Q: A phenylalanine on the target sits among helices rich in leucine and lysine, and a designed minibinder gathers around its ring. The target is NusB, a transcription antitermination protein from Chloroflexota.
Target sequence: MFRYWNRPVIQPTKTPIKKPPQRKVRLLALKVLYECDLTMHDWAFALESHAPKGKTSSKINALAREKIEGVLNQKTSLDEIIQSLAPTWPISQISAIDRNVLRMAIFELQQGSTIPIKVVINEAIEIAKDFGSENSGKFVNGVLGSLLDSSSEIITNLRHNKVLK
Starting binder: MTFEELIREFERLEAEAIDLLEDDDASKGDIRRAIRKLEKLLAKLKKEFARLRREKRRNPGDQVIMFQMFEIFDNIQDVEELLAALREKLR

Here is the predicted structure of the unmutated complex.
């Protein structure tokens, strides 16, 4: 039915939709982390329930799985970092949106990807503004700003180490 | 329009848009019509997100409202990507 195609060099391999935005990946991960934080639900079932269906979604789902597993595997150490940067309230009294946005952002910064640190932080702040309370953007900005002030060399070294491994 | 009706409209228009994007022979008229439908849907989705956000302020612990906000926000991003792709195909 379909013929072999011999088109010129520059053909879209798919529609000219931008590559899956990291925002979609982060929001899928956040949905699952939020649900699992507030319920006894299994994260794999939550991911299956929330994940978009269709062929183009498999990359988003795989990247979200990586973030979800990474955060949950390191939850204690991520929460210790958050608690040290925001000592006024126990982590359990920080809103579920705010603490999971922070967990995910800090995990991404430790992961040492090609995504600039500023982009990770700006995305976290924007997500907190959209889904949190009136003060969530400011709170997330303050915590992540304090992290950079106190450990910018550490974050840079972690990213360098991950690349060199 | 109810939340569920918006989701169904999104699914229908997304499928239409994807079919046009994958059809090398899609007419420019069809593409322009899909763009107009998606622009109208985008406005409805943004209105619904704002409504849900106000409702969440009144009910800050309501998890259902939060998950509905997540769903609408995903649909907004998908529609914006489809619009960008369809507009590029018109060039």
């Amino acid at each position: 039915m379909f013929r072999y195609w011999n088109r010129p060099v520059i053909q879209p391999t798919k529609t000219p939709i931008k590559k899956p935005p990291q925002r979609k990946v982060r929001l899928l991960a956040l949905k699952v982390l939020y649900e699992c934080d507030l319920t006894m639900h299994d994260w794999a079932f939550a991911l299956e329930s929330h994940a978009p269906k269709g062929k183009t979604s498999s990359k988003i789902n795989a990247l979200a799985r990586e973030k979800i597993e990474g955060v949950l595997n390191q939850k204690t150490s991520l929460d210790e970092i958050i608690q040290s940067l925001a000592p006024t309230w126990p982590i359990s009294q920080i809103s579920a949106i705010d603490r999971n946005v922070l967990r995910m952002a800090i995990f991404e910064l430790q992961q040492g990807s090609t995504i600039p640190i500023k982009v990770v932080i700006n995305e976290a702040i924007e997500i907190a503004k959209d889904f949190g309370s009136e003060n969530s953007g400011k709170f997330v900005n303050g915590v992540l700003g304090s992290l950079l002030d106190s450990s910018s060399e550490i974050i840079t070294n972690l990213r360098h180490n991950k690349v060199l491994k | 329009m109810t939340f569920e009706e918006l989701i169904r409209e999104f699914e229908r228009l997304e499928a239409e848009a994807i079919d046009l994007l994958e059809d090398d022979d899609a007419s420019k008229g069809d593409i322009r019509r899909a763009i107009r439908k998606l622009e109208k849907l985008l406005a409805k989705l943004k209105k619904e997100f704002a409504r849900l956000r106000r409702e969440k302020r009144r009910n800050p612990g309501d998890q259902v409202i939060m998950f509905q906000m997540f769903e609408i926000f995903d649909n907004i991003q998908d529609v914006e990507e489809l619009l960008a792709a369809l507009r590029e195909k018109l060039r």
How do they meet?

A: The complexes are computer models, so every structure and outcome here is computed rather than measured. That ring is the target's Phe131. The binder's third helix lies across it and along the target's stretch from Arg23 to Leu38, while its second helix reaches the region from Lys129 to Glu134.

Q: The first variant is Lys37Arg, in the binder's second helix, where the lysine has no lasting contact with the target. What happens?

A: Predicted binding is essentially unchanged, although the pose shifts. Arginine keeps the positive charge and finds no regular partner either. The starting design remains the current lead.

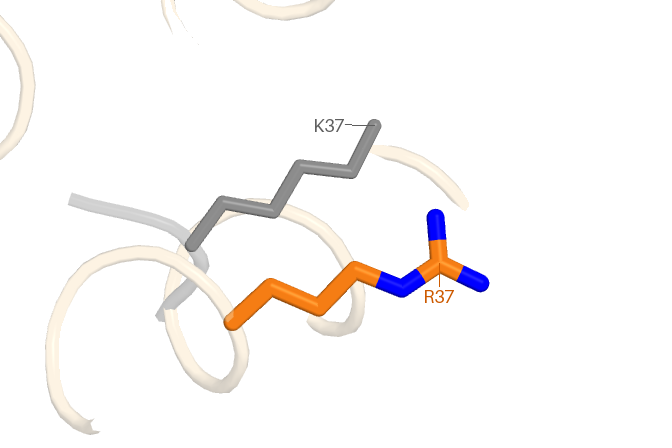
Lys37Arg, with the old side chain gray and the new one orange; target residues, blue in these close-ups, are too distant to be drawn here. The close-ups each come from a single predicted structure, whose polar contacts are dashed; the discussion ignores those that don't recur across predictions.

Q: Next come Lys56Pro and Phe70Lys. Lys56, in the second helix, grazes the target's Phe131 and Gly132. Phe70, in the third, rests against its Leu30, Lys31 and Phe131.

A: The variant ranks far worse, with no reliable binding arrangement. Proline can break a helix, and lysine brings charge to a greasy patch beside the target's Lys31. Either could be responsible.

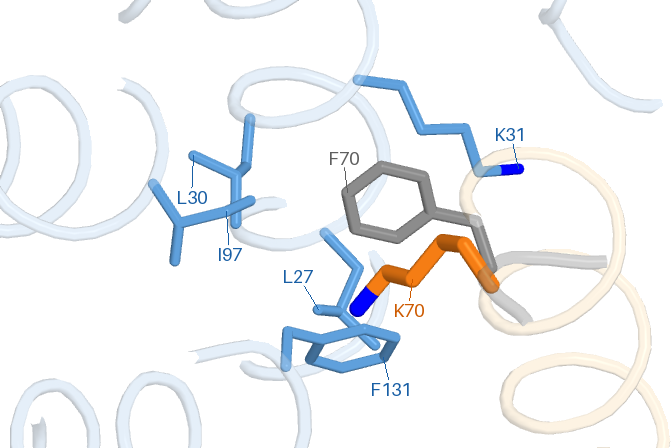
Phe70Lys, laid onto the earlier design's pose, with the target's Leu30, Lys31 and Phe131.

Q: What about Arg57His? This second-helix arginine lies against the target's Glu134 and forms a salt bridge with it.

A: The predicted effect is about neutral. Histidine makes no persistent contact, which suggests the bridge contributes little. The current lead stays.

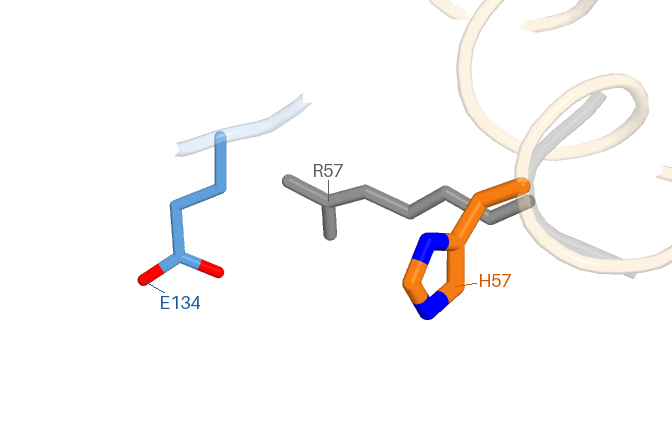
Arg57His with the target's Glu134.

Q: Now Phe70Tyr with Gln77Ile. Phe70 covers the patch beside the target's Phe131, and Gln77, two turns along the helix, touches the target's Arg23 and Lys24.

A: Predicted binding is sharply reduced, and the binder has no dependable placement. Tyrosine's hydroxyl may be hard to bury in that patch, but the isoleucine could also contribute.

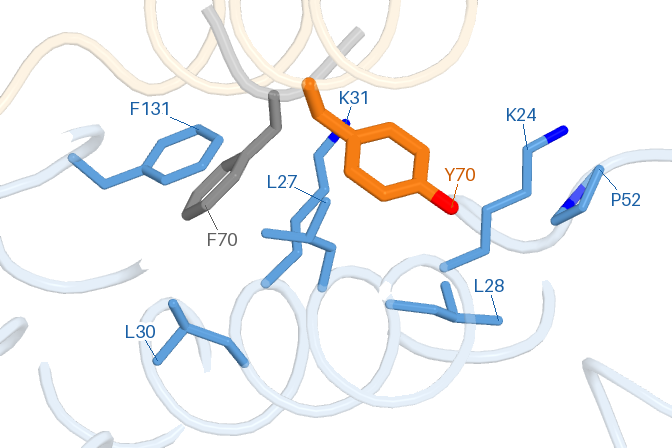
Phe70Tyr with the target's Leu27, Leu30, Lys31 and Phe131.

Q: And Phe70Trp with Glu81Val? The same ring changes, along with a third-helix glutamate that pairs with the target's Lys24.

A: This ranks much worse, leaving no trustworthy model of the complex. Tryptophan may be too large for the space, and valine cannot form a salt bridge. Their effects cannot be separated.

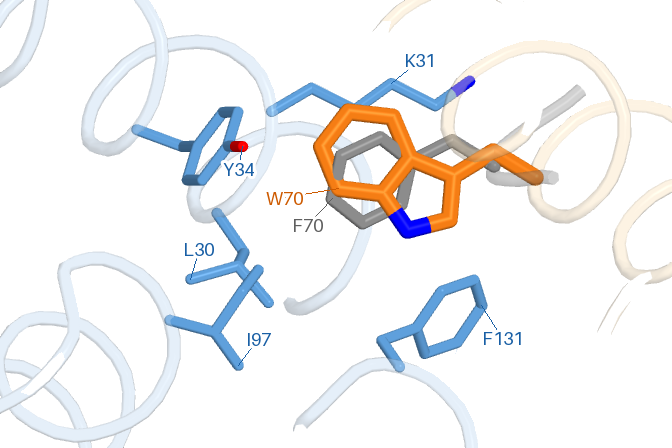
Phe70Trp with the target's Leu30, Lys31, Tyr34 and Phe131.

Q: Take Arg53Val and Met69Trp. Arg53, in the second helix, hydrogen-bonds to the backbone of the target's Lys129. Met69, in the third, leans on the target's Phe131.

A: The predicted effect is strongly negative, and how the binder would sit is uncertain. Valine's side chain cannot donate that hydrogen bond, while a rigid tryptophan may crowd Phe131.

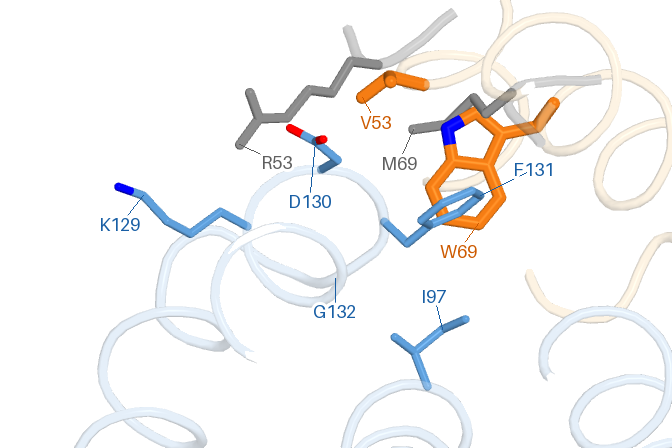
Met69Trp and Arg53Val with the target's Lys129, Asp130 and Phe131.

Q: Then Asp62Ser with Phe73Met. Asp62 lies in a binder loop without a steady partner. Phe73, in the third helix, meets the target's Leu27, Asp130 and Phe131.

A: Predicted binding is improved, and this becomes the current lead. Met73 touches the same residues, and Ser62 brushes the target's Tyr34. A flexible methionine may fit better than a ring, or removing the aspartate's charge may help. Neither change can claim the credit alone.

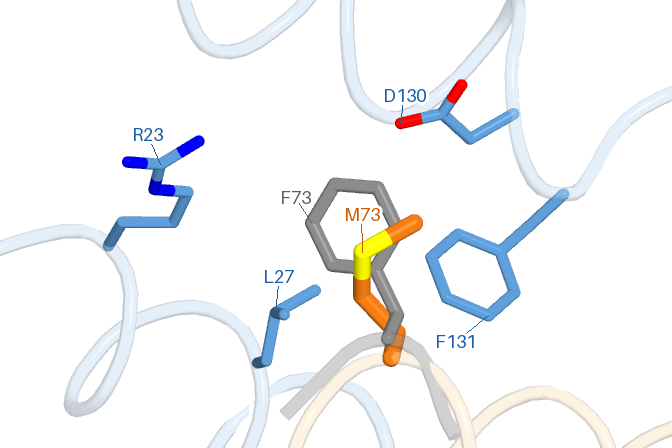
Phe73Met with the target's Leu27, Asp130 and Phe131.

Q: From that design, what does Met73Val do to the methionine's place against the target's Leu27, Asp130 and Phe131?

A: Predicted affinity falls. Valine still meets Leu27 and Phe131 but no longer reaches Asp130. The position seems to need length, and valine's branching close to the backbone also suits a helix less well.

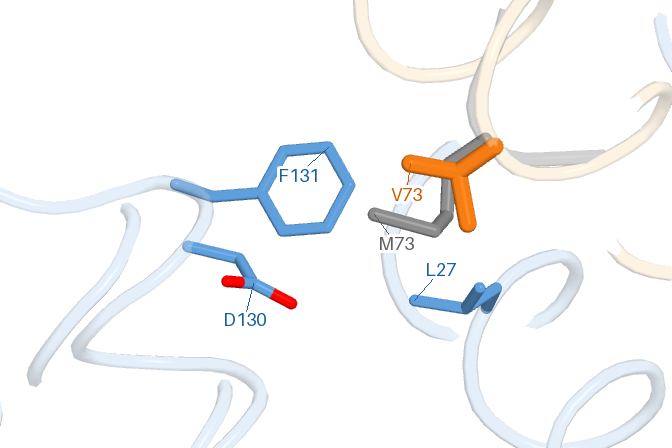
Met73Val with the target's Leu27, Asp130 and Phe131.

Q: Consider Phe49Tyr. In the current lead, this second-helix ring sits against the target's Asp130 and Phe131.

A: It ranks worse. Tyrosine hydrogen-bonds to the backbone of Asp130, but the close fit against Phe131 goes, as does a hydrogen bond from the binder's Lys56 to the backbone of the target's Gly132. The new bond apparently does not repay those losses.

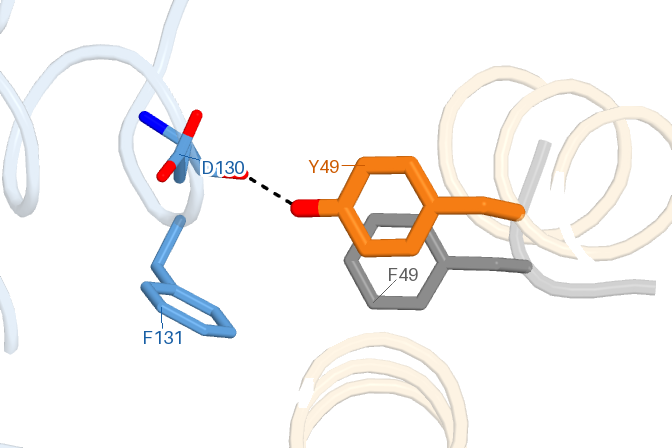
Phe49Tyr with the target's Asp130 and Phe131.

Q: Suppose Phe49Leu is paired with Phe70Tyr, changing two binder rings that both touch the target's Phe131.

A: Predicted binding is greatly reduced, with no convincing docked position. Tyr70 has now fared badly alongside different companions, which casts suspicion on it, though the smaller Leu49 may cost something too.

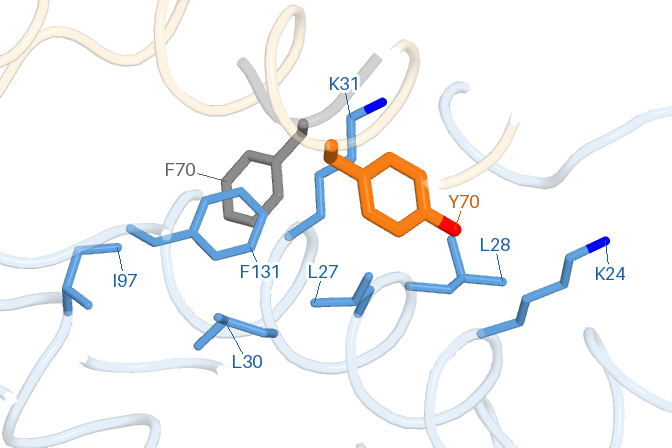
Phe70Tyr with the target's Leu27, Leu30, Lys31 and Phe131.

Q: How about Phe49Ile with Ser62Ile? The ring meets the target's Asp130 and Phe131, and the loop serine only skims its Tyr34.

A: Predicted affinity falls steeply. Neither isoleucine keeps hold of the target. The binder's Arg53 gives up its bond to the Lys129 backbone and forms a salt bridge with Asp130. Isoleucine probably lacks the ring's reach, although the loop change may share the blame.

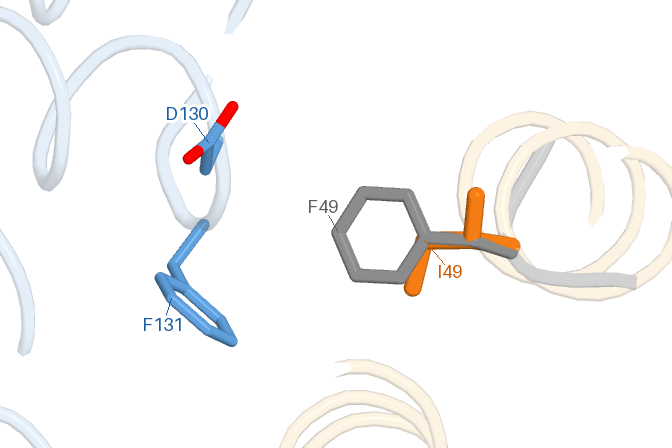
Phe49Ile with the target's Asp130 and Phe131.

Q: And Phe49Asn alone, at that same spot against the target's Asp130 and Phe131?

A: The variant ranks far worse. Asparagine makes no lasting contact, while the binder's Arg53 settles against Asp130. Taken with the tyrosine result, this suggests the spot favors a large, wholly nonpolar side chain.

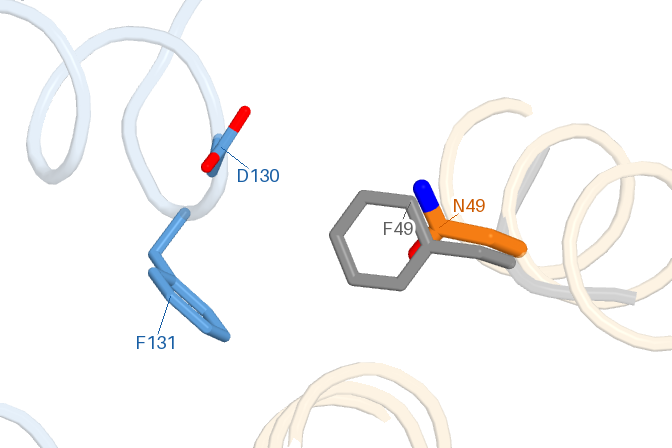
Phe49Asn with the target's Asp130 and Phe131.

Q: Next are Phe70His and Met73Ile. Phe70 touches the target's Leu30 and Lys31, Met73 its Leu27 and Asp130, and both meet Phe131.

A: The predicted effect is heavily negative, and no binding mode is credible. Histidine is smaller and more polar than phenylalanine, and isoleucine branches early, as valine does. Both could loosen the nonpolar core of the interface.

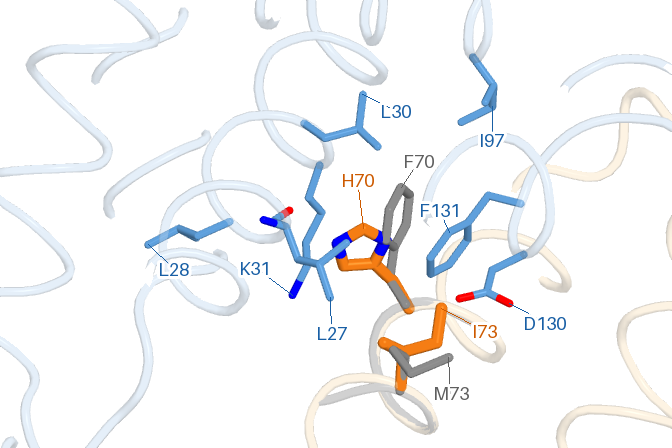
Phe70His and Met73Ile, laid onto the earlier design's pose, with the target's Leu27, Leu30, Asp130 and Phe131.

Q: What of Arg53Lys with Asp74Glu? Arg53 bonds to the backbone of the target's Lys129, and Asp74, in the third helix, forms a salt bridge with the target's Lys31.

A: The pair ranks better and becomes the current lead. Both interactions survive, though the binder's Lys56 loses its bond to the Gly132 backbone. The contacts do not explain the gain. Glutamate's extra reach and greater liking for helices may help, but neither change appears on its own.

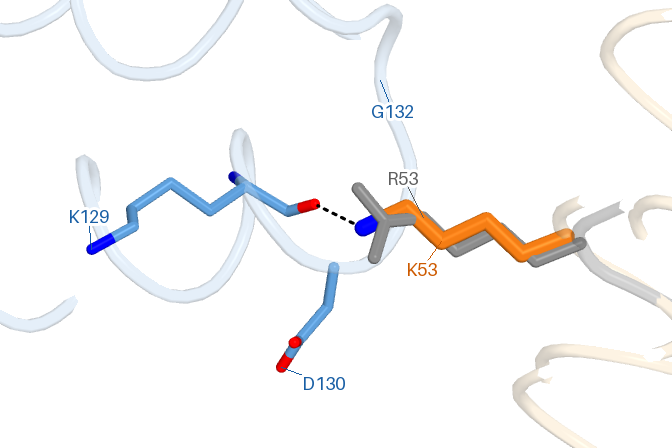
Arg53Lys with the target's Lys129, Asp130 and Gly132.

Q: Building on that comes Gln77Leu. In the current lead, the glutamine touches the target's Lys24.

A: Predicted affinity rises, and this change is kept. Leucine lies against both Arg23 and Lys24, and the binder's Lys56 regains its bond to Gly132. Arginine and lysine have long hydrocarbon stems beneath their charged tips, and leucine probably covers these better than glutamine does.

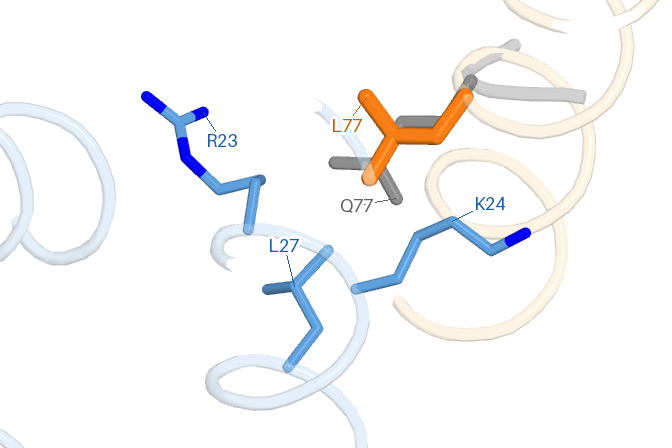
Gln77Leu with the target's Arg23, Lys24 and Leu27.

Q: Which design is best overall?

A: That last variant, which carries Arg53Lys, Asp62Ser, Phe73Met, Asp74Glu and Gln77Leu. It ranks far better than the start, and its interface is predicted with confidence.
Final binder: MTFEELIREFERLEAEAIDLLEDDDASKGDIRRAIRKLEKLLAKLKKEFARLKREKRRNPGSQVIMFQMFEIMENILDVEELLAALREKLR

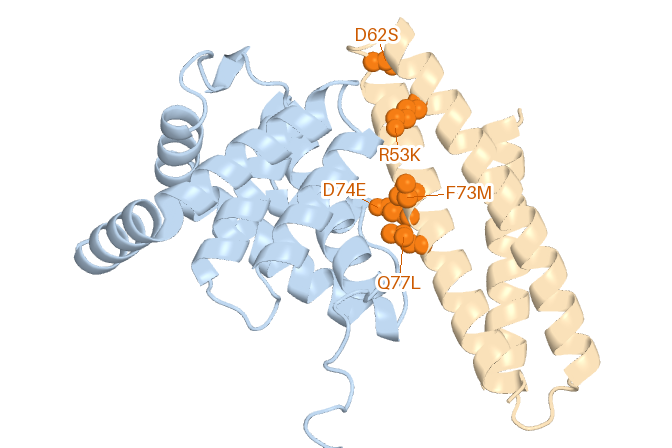
The whole final complex, with the target pale blue, the binder pale orange and the side chains that differ from the start as orange spheres.

Q: So what does this target want from a binder?

A: The predictions favor a close nonpolar cover for the target's Phe131, supplied by the binder's Phe49, Met66, Met69, Phe70 and Met73. Phenylalanine does best at 49, and a long, flexible side chain suits 73. Keeping Phe70 looks prudent, since every variant replacing it ranks far worse, though each carries a second change. The binder's Phe67 extends the interface over the target's Lys31, Tyr34, Glu35 and His50, and Gln63 meets Leu38, but neither is varied.

Around that core, the models favor leucine at 77 against the stems of the target's Arg23 and Lys24. The best design also offers acids to the target's lysines, Glu74 to Lys31 and Asp78 and Glu81 to Lys24, while its Lys53 and Lys56 donate hydrogen bonds to the target's backbone at Lys129, Phe131 and Gly132. Positions 37 and 57 seem more forgiving.

The predictions argue against polar groups or short, branched side chains next to Phe131, and less firmly against tryptophan there or proline in the second helix. They also discourage giving up nonpolar contact with that ring to gain a hydrogen bond.